User: I have a 64-residue minibinder for a DUF192 domain-containing protein from Leptolinea. How does it sit on the target?

Target: MRVVKITNLSNTSSIPLELGICSNFISRLRGLMFTQSIPMDGGHFFINPSEDRINSAIHMFFMEIDLAIIWLDSAGKVVDKIYANRWKTLAAPCKNARYIIETHPDRLREYNCGDVLEIKYE

Starting design: MDELIEKFFEFHKNLTPEQARELAEFIKEKAKERGQLEFAKKIARYKKSKNTFHKIFEEVVLSD

In silico complex, binder last:
């Protein structure tokens, strides 16, 4: 299984994330539905086929945990972020995005629009 | 709630029937495990106009 390490180059006190890449269509559909917990440095990383807003939308239906959602453009720059409430949130980024990070909600404050992230495939 | 249910089905409107069934089966199985099957059935029974994913979700979740 493929993993990505995410480092916030714009906030060096932020501990890196270790995210699972959702690489097949079924894993992208299922996401983290019904997941009861994730580690502070864990979650999922989604790669869209192109940079746009519609394919970057997320919903939280059937989610049992809240998430931090961070959207990146093709260069790895944060273009939007939200706190996503379980069951309730349906959102798209304010700008086109290529990548979506879903991680522990307590990590959201470490990322701001304009931050540049290093995406390191392992 | 009604708006959120509508958006859930609209979000998945472009799934193929095979993809829709696979997602619906996953949701049904996990909802059973998590004690949320009655809530999933409530979503399935939502009565507004139904796209292909909604029809398949209803068929799968309400079966048995």
């Amino acid at each position: 299984m493929r993993v990505v390490k995410i480092t916030n180059l714009s906030n060096t006190s932020s501990i890196p994330l270790e995210l699972g890449i959702c690489s097949n269509f079924i894993s992208r559909l299922r996401g983290l539905m019904f997941t009861q917990s994730i580690p502070m440095d864990g979650g999922h990383f989604f790669i869209n086929p192109s940079e746009d807003r519609i394919n970057s939308a997320i919903h939280m239906f059937f989610m049992e945990i809240d998430l931090a959602i961070i959207w990146l453009d093709s260069a790895g720059k944060v273009v939007d972020k939200i706190y996503a409430n379980r069951w309730k949130t349906l959102a798209a980024p304010c700008k086109n995005a290529r990548y979506i990070i879903e991680t522990h909600p307590d990590r959201l404050r470490e990322y701001n629009c304009g931050d540049v992230l290093e995406i390191k495939y392992e | 709630m009604d708006e959120l249910i509508e958006k859930f089905f609209e979000f998945h409107k472009n799934l193929t029937p095979e993809q829709a069934r696979e997602l619906a089966e996953f949701i049904k199985e996990k909802a059973k495990e998590r004690g949320q099957l009655e809530f999933a059935k409530k979503i399935a029974r939502y009565k507004k106009s139904k796209n292909t994913f909604h029809k398949i979700f209803e068929e799968v979740v309400l079966s048995d």

Advisor: The structures here are modeled, and every verdict on binding is a prediction drawn from them, not a measurement.

The binder has four helices. From the first, Phe8, Phe11 and His12 gather around the target's His59, with Phe8 also reaching Phe61 and Phe62. Leu15, in the following loop, meets the target's Phe25 and Leu29. The second helix runs along the target's Ile26, Leu29, Arg30, Met33 and Phe34, and its Arg34 forms a salt bridge with the target's Glu64. The third and fourth helices add contacts with the target's Trp87 and Phe62.

User: What happens with Phe8Leu in the binder's first helix?

Advisor: It scores below the starting design, which remains the working design. Phe8 lies against the target's His59, Phe61 and Phe62, whereas the mutant cannot be placed reliably. Leucine is hydrophobic too, but it probably fills less of this aromatic patch.

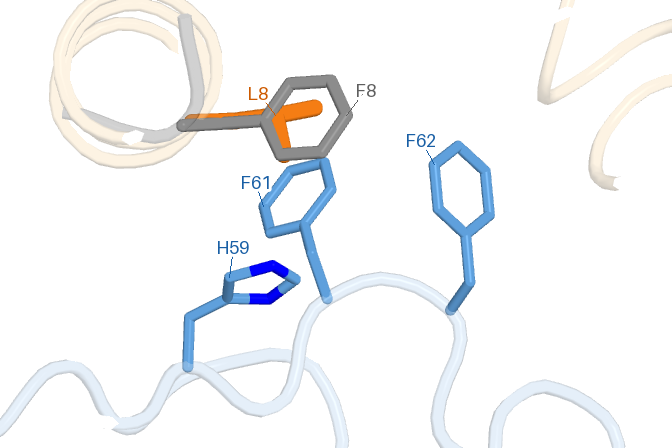
Phe8Leu near the target's His59, Phe61 and Phe62, with the old side chain gray, the new one orange and target residues blue. Dashes in these pictures mark polar contacts in a single prediction; some don't hold up in repeat predictions, and the text doesn't count them.

User: And Gln19Ala, in the second helix?

Advisor: The change is predicted to be harmless but no help, so it is not kept. Alanine still touches the target's Phe25, suggesting that glutamine's amide adds little. Elsewhere a few contacts appear, while the binder's Gln36 loses its hydrogen bond to the target's Glu64.

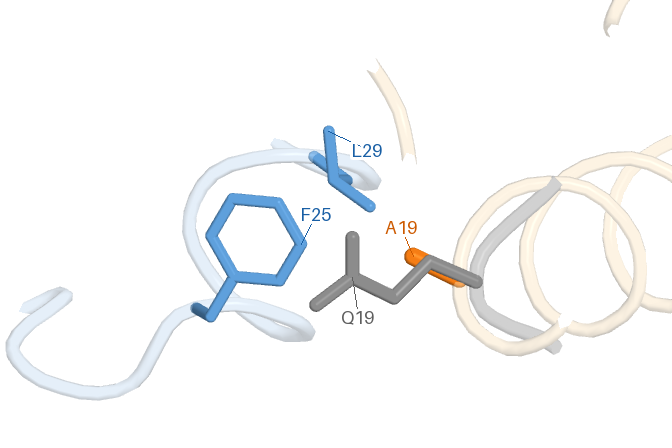
Gln19Ala beside the target's Phe25 and Leu29.

User: How does Ile27Arg fare?

Advisor: Computed binding goes down, and Ile27 stays. The isoleucine nestles among the target's Met33, Phe34 and Phe62; with arginine, the binder's position becomes uncertain. A long, charged side chain is likely a poor match for such greasy surroundings.

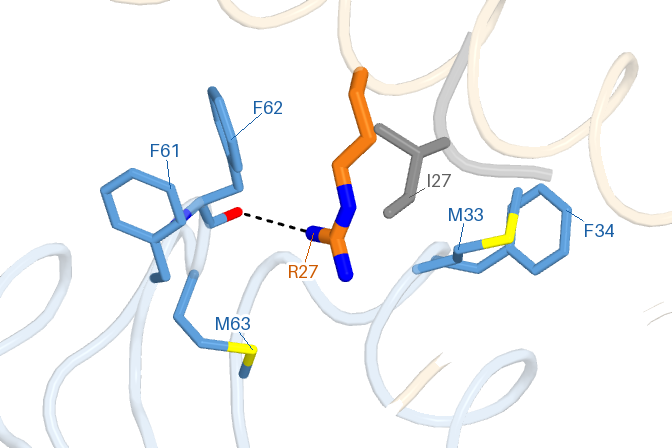
Ile27Arg among the target's Met33, Phe34, Phe61, Phe62 and Met63.

User: What about Phe8Leu together with His12Phe?

Advisor: This mutant ranks better and becomes the working design. Leu8 touches the target's Phe61 and Phe62 but not His59. At binder position 12, a hydrogen bond to the target's His59 gives way to a ring resting against Leu29, His59 and Phe61. Since Phe8Leu alone scores below the start, the gain points to Phe12, whose broader nonpolar contact seems to outweigh the lost bond.

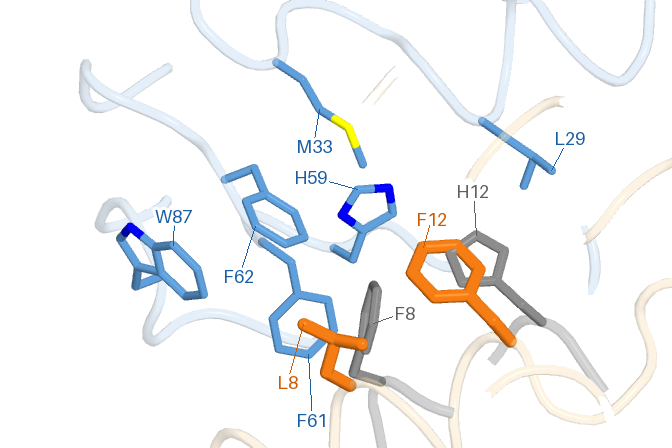
Phe8Leu and His12Phe with the target's Leu29, Met33, His59, Phe61, Phe62 and Trp87.

User: What does Leu15Phe do in the loop?

Advisor: It is predicted to be very harmful and is dropped. Leu15 fits against the target's Phe25 and Leu29, but the mutant has no dependable placement. Both side chains are hydrophobic, so the trouble may be the size or flat shape of the ring.

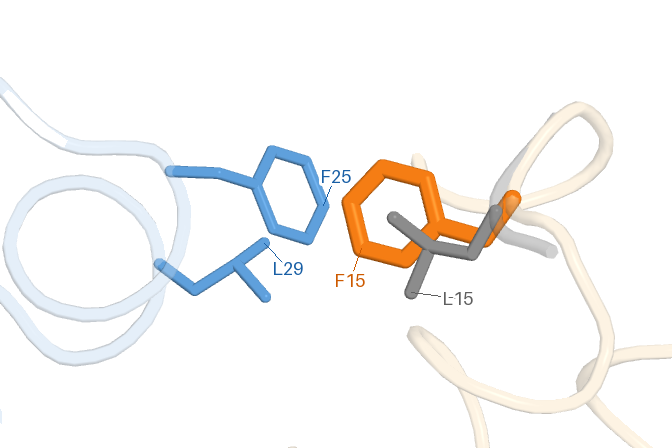
Leu15Phe next to the target's Phe25 and Leu29.

User: And Phe39Lys, in the third helix?

Advisor: Computed binding goes up, so Lys39 joins the working design. Both the old and new side chains lean on the target's Trp87, and the contacts alone do not explain the gain. Lysine can lay its carbon chain along a tryptophan and offer its positive charge to the ring, which is one possible reason.

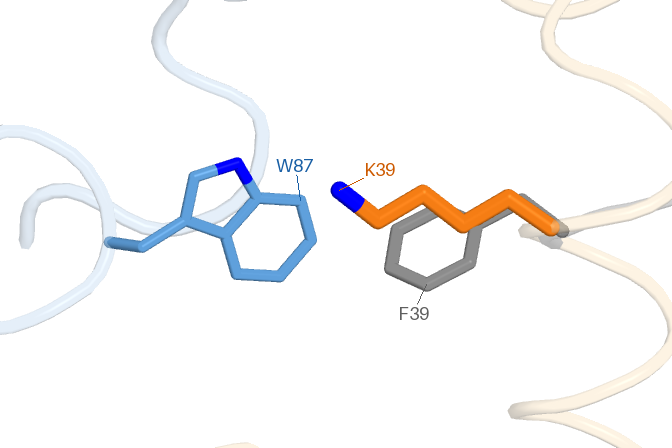
Phe39Lys beside the target's Trp87.

User: How does Arg34Asn compare?

Advisor: It scores far below the working design and is set aside. The binder's Arg34 touches the target's Phe34, hydrogen-bonds to its Gln36 and forms the salt bridge with its Glu64. Asparagine only grazes the target's Phe34 and Gln36. Short and uncharged, it apparently cannot take over those polar links.

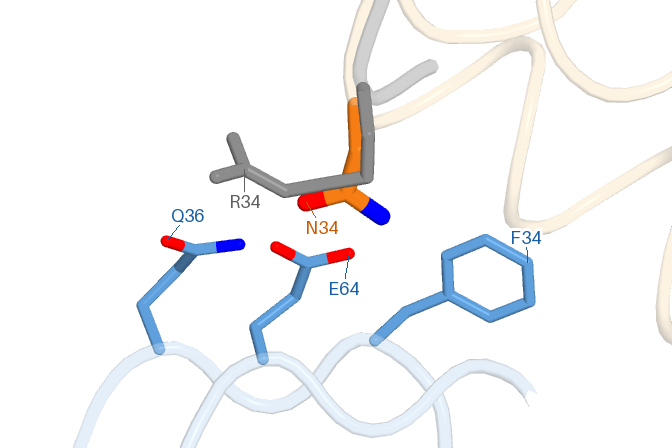
Arg34Asn with the target's Phe34, Gln36 and Glu64.

User: What comes of pairing Phe11Met with Phe57Arg?

Advisor: The pair ranks far worse, and neither change is kept. The binder's Phe11 normally meets the target's His59, Phe61 and Leu90, while its Phe57 meets Phe62. The mutant yields no trustworthy arrangement. Losing either ring could matter, as could the added charge, and their effects cannot be separated.

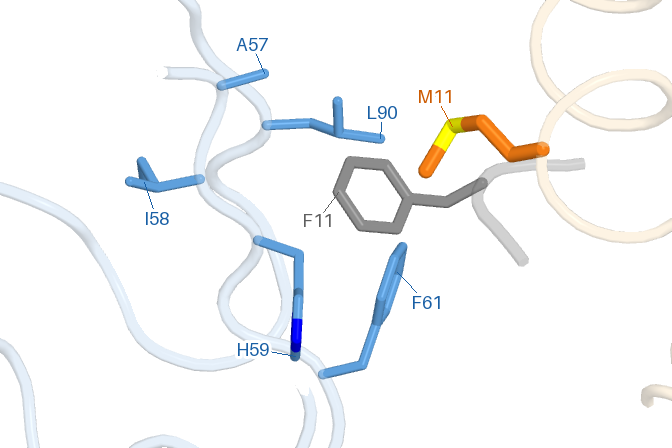
Phe11Met, with the mutant laid onto the earlier design's pose, near the target's Ala57, Ile58, His59, Phe61 and Leu90.

User: And Phe11Leu with Lys30Val?

Advisor: Computed binding goes down sharply, so the working design stands. Leucine replaces the ring facing the target's His59, Phe61 and Leu90, and valine shortens a side chain lying along the target's Phe34. Again the complex cannot be modeled with confidence. Both pairs remove the binder's Phe11, hinting that its ring matters, but neither isolates it.

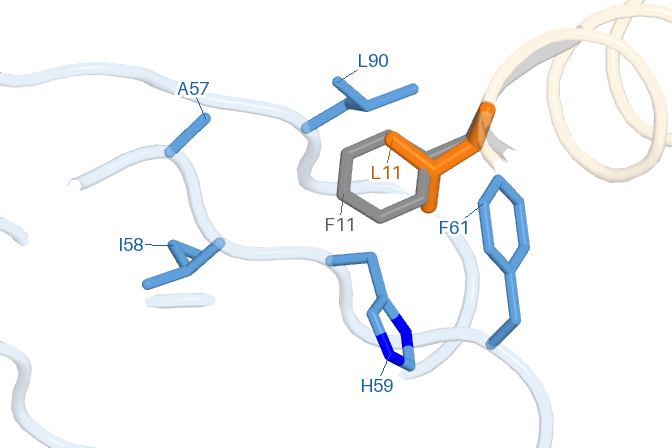
Phe11Leu, with the mutant laid onto the earlier design's pose, near the target's Ala57, Ile58, His59, Phe61 and Leu90.

User: What is the prediction for Arg34Lys?

Advisor: It ranks far worse, and arginine stays. Lysine touches the target's Phe34 and hydrogen-bonds to that residue's backbone, but the links to the target's Gln36 and Glu64 disappear. Positive charge alone seems insufficient. Arginine reaches farther, and its flat guanidinium group can donate hydrogen bonds in several directions.

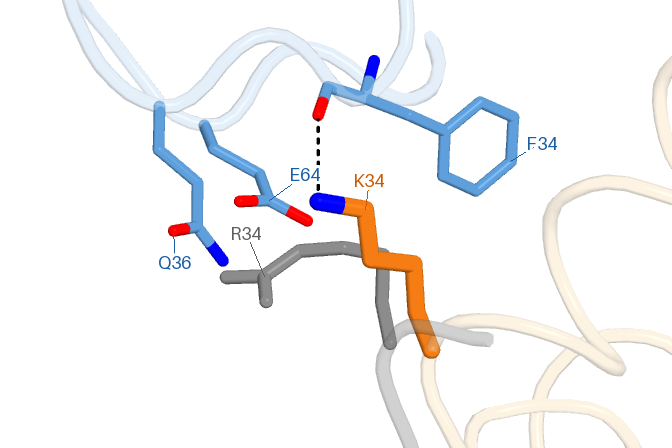
Arg34Lys with the target's Phe34, Gln36 and Glu64.

User: How about Leu8Phe combined with Leu23Phe?

Advisor: The combination is predicted to be helpful, and both changes enter the working design. The restored Phe8 meets the target's Phe61 and Phe62, as Leu8 does. Leu23 only brushes the target's Leu29, Arg30 and Met33, whereas Phe23 settles against Leu29 and Met33. The binder's Leu4 also gains the target's Phe61 and Trp87, though the binder's Phe57 loosens from Phe62. Fuller hydrophobic packing is a plausible reason, but neither change can claim the credit alone.

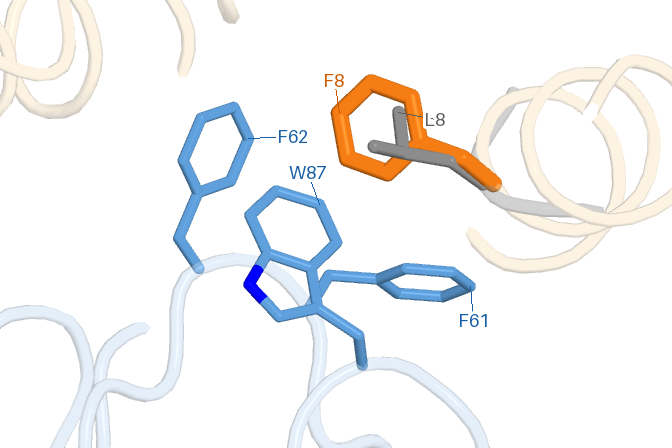
Leu8Phe with the target's Phe61, Phe62 and Trp87.

User: What does Gln19Met do?

Advisor: Computed binding stays about level, so Gln19 remains. Methionine keeps the contact with the target's Phe25 and adds Ile26, while the binder's Glu22 loses its own contact with Ile26. With alanine also tolerated, this position appears undemanding.

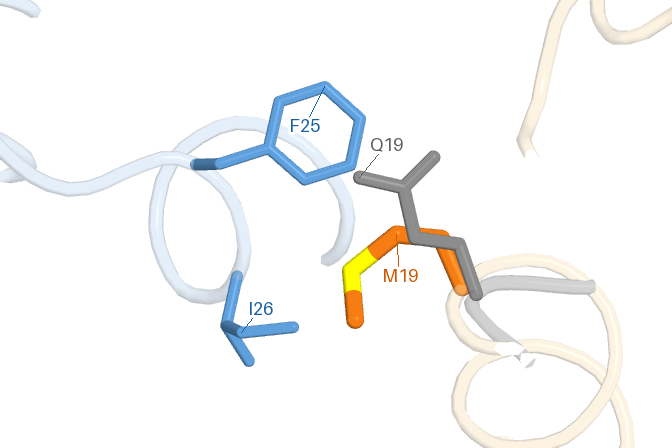
Gln19Met beside the target's Phe25 and Ile26.

User: And Gln36Leu on the binder?

Advisor: It ranks about the same and is not adopted. The glutamine touches the target's Phe34 and hydrogen-bonds to its Glu64; leucine touches both without the bond. That hydrogen bond therefore looks dispensable, or else the added packing makes up for it.

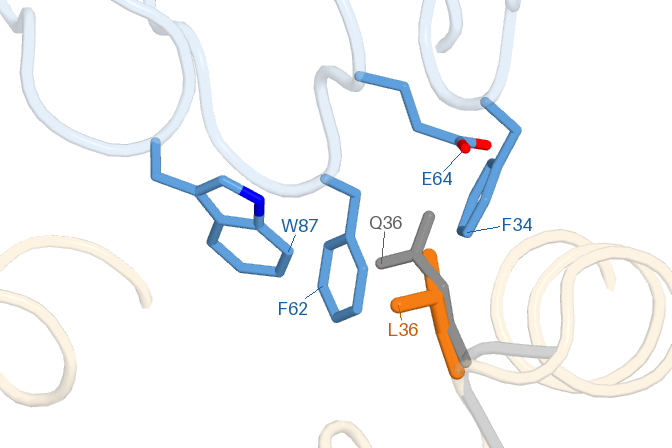
The binder's Gln36Leu with the target's Phe34, Phe62, Glu64 and Trp87.

User: What happens with Ala31Leu plus Arg34Leu?

Advisor: Together they are predicted to be strongly harmful, and both are discarded. Leu31 keeps alanine's contact with the target's Phe34 and adds Phe62. Leu34 holds only the target's Phe34, giving up its Gln36 and Glu64. The binder's Ile27, Gln36 and Ala40 lose contacts too. Removing arginine is a likely cause, given the other mutants there, but crowding by Leu31 may contribute.

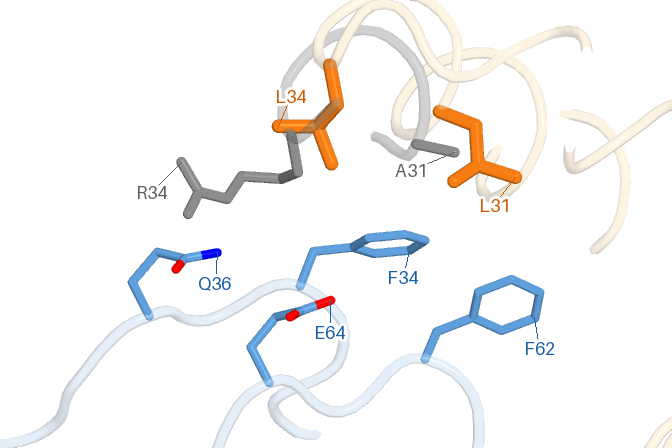
Ala31Leu and Arg34Leu with the target's Phe34, Gln36, Phe62 and Glu64.

User: And Gln19Met alongside Glu33Lys?

Advisor: The mutant scores about even with the working design, which stays as it is. Met19 again reaches the target's Ile26 as well as Phe25, while the binder's Phe12 slips off the target's Phe61. Neither glutamate nor lysine at binder position 33 makes lasting contact with the target.

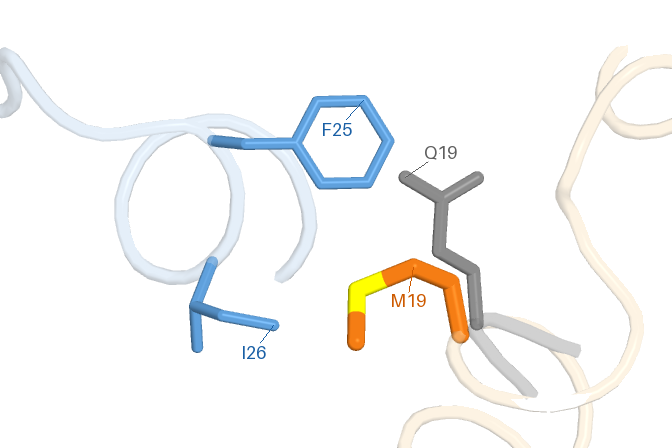
Gln19Met beside the target's Phe25 and Ile26.

User: How does Arg34Lys fare now that the binder has Phe8 and Phe23?

Advisor: It scores below the working design, though less steeply than before, and is not kept. Of arginine's partners on the target, Phe34, Gln36 and Glu64, lysine retains only Phe34. The added rings may cushion the loss, but they do not appear to replace the salt bridge and hydrogen bond.

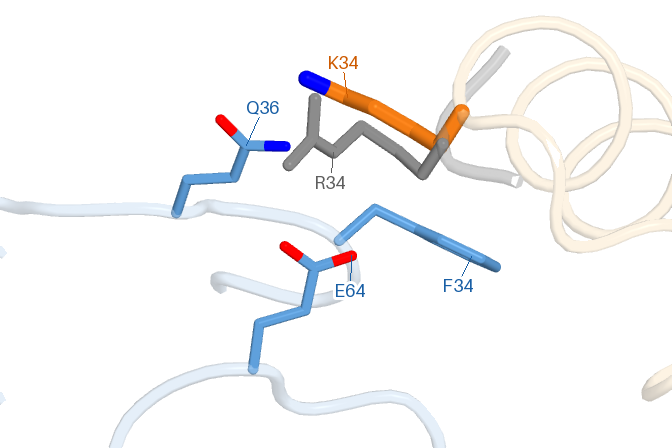
Arg34Lys with the target's Phe34, Gln36 and Glu64.

User: What about Glu33Lys by itself?

Advisor: The change is predicted to be neutral, and the binder keeps Glu33. Neither side chain consistently engages the target, which probably explains why even reversing the charge matters so little.

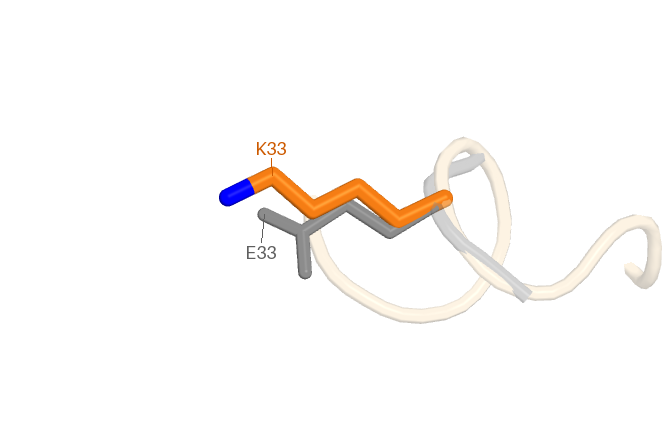
Glu33Lys, with no target residue close enough to be drawn.

User: And Leu4Trp with Phe57Val?

Advisor: Computed binding goes down a long way, and neither change is carried forward. Trp4 meets the target's Phe61 and Trp87, just as leucine does, and Val57 loses phenylalanine's faint touch on the target's Phe62. The binder's Phe12, Ile27 and Ile43 also lose contact with the target's Phe61, Phe34 and Trp87, respectively. The bulky tryptophan might push the binder out of place, or valine might weaken its core; this pair cannot distinguish the two.

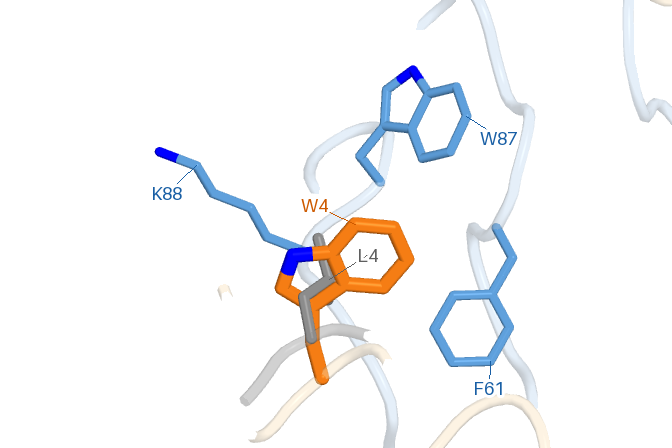
Leu4Trp with the target's Phe61, Trp87 and Lys88.

User: Which design comes out best, and what does this target want?

Advisor: The best carries His12Phe, Leu23Phe and Phe39Lys, with position 8 back to phenylalanine. It ranks far better than the start, and its interface is predicted with confidence.

Final design: MDELIEKFFEFFKNLTPEQAREFAEFIKEKAKERGQLEKAKKIARYKKSKNTFHKIFEEVVLSD

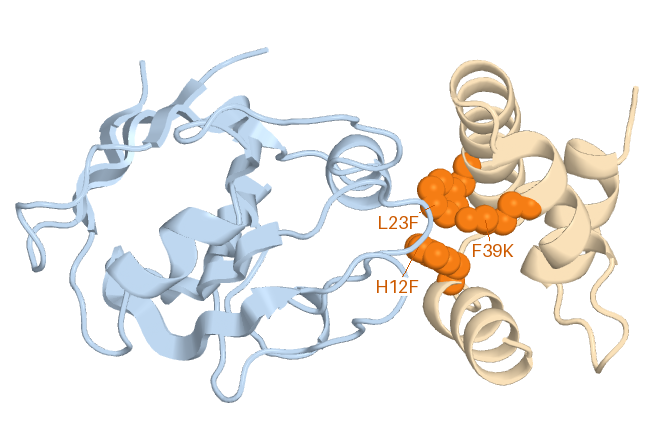
The whole final complex, with the target pale blue, the binder pale orange and side chains that differ from the start as orange spheres.

The predictions favor close hydrophobic coverage of the target's Leu29, Met33, Phe34, His59, Phe61 and Phe62. The binder supplies it with phenylalanines at 8, 11, 12 and 23, although the evidence for 11 and 23 comes only from paired changes. Bigger is not always better: leucine is preferred to phenylalanine at 15, and Ile27 suits its nonpolar surroundings better than arginine.

Among polar residues, the predictions favor arginine at binder position 34, reaching the target's Gln36 and Glu64, and lysine over phenylalanine at 39, beside the target's Trp87. Binder positions 19, 33 and 36 tolerate the changes tried. What to avoid is replacing the binder's Arg34, even with lysine, putting a charge at 27, or fitting a ring at 15. The binder's Leu4, Lys30, Ala31 and Phe57 are also safest left alone, though each is implicated only as part of a pair.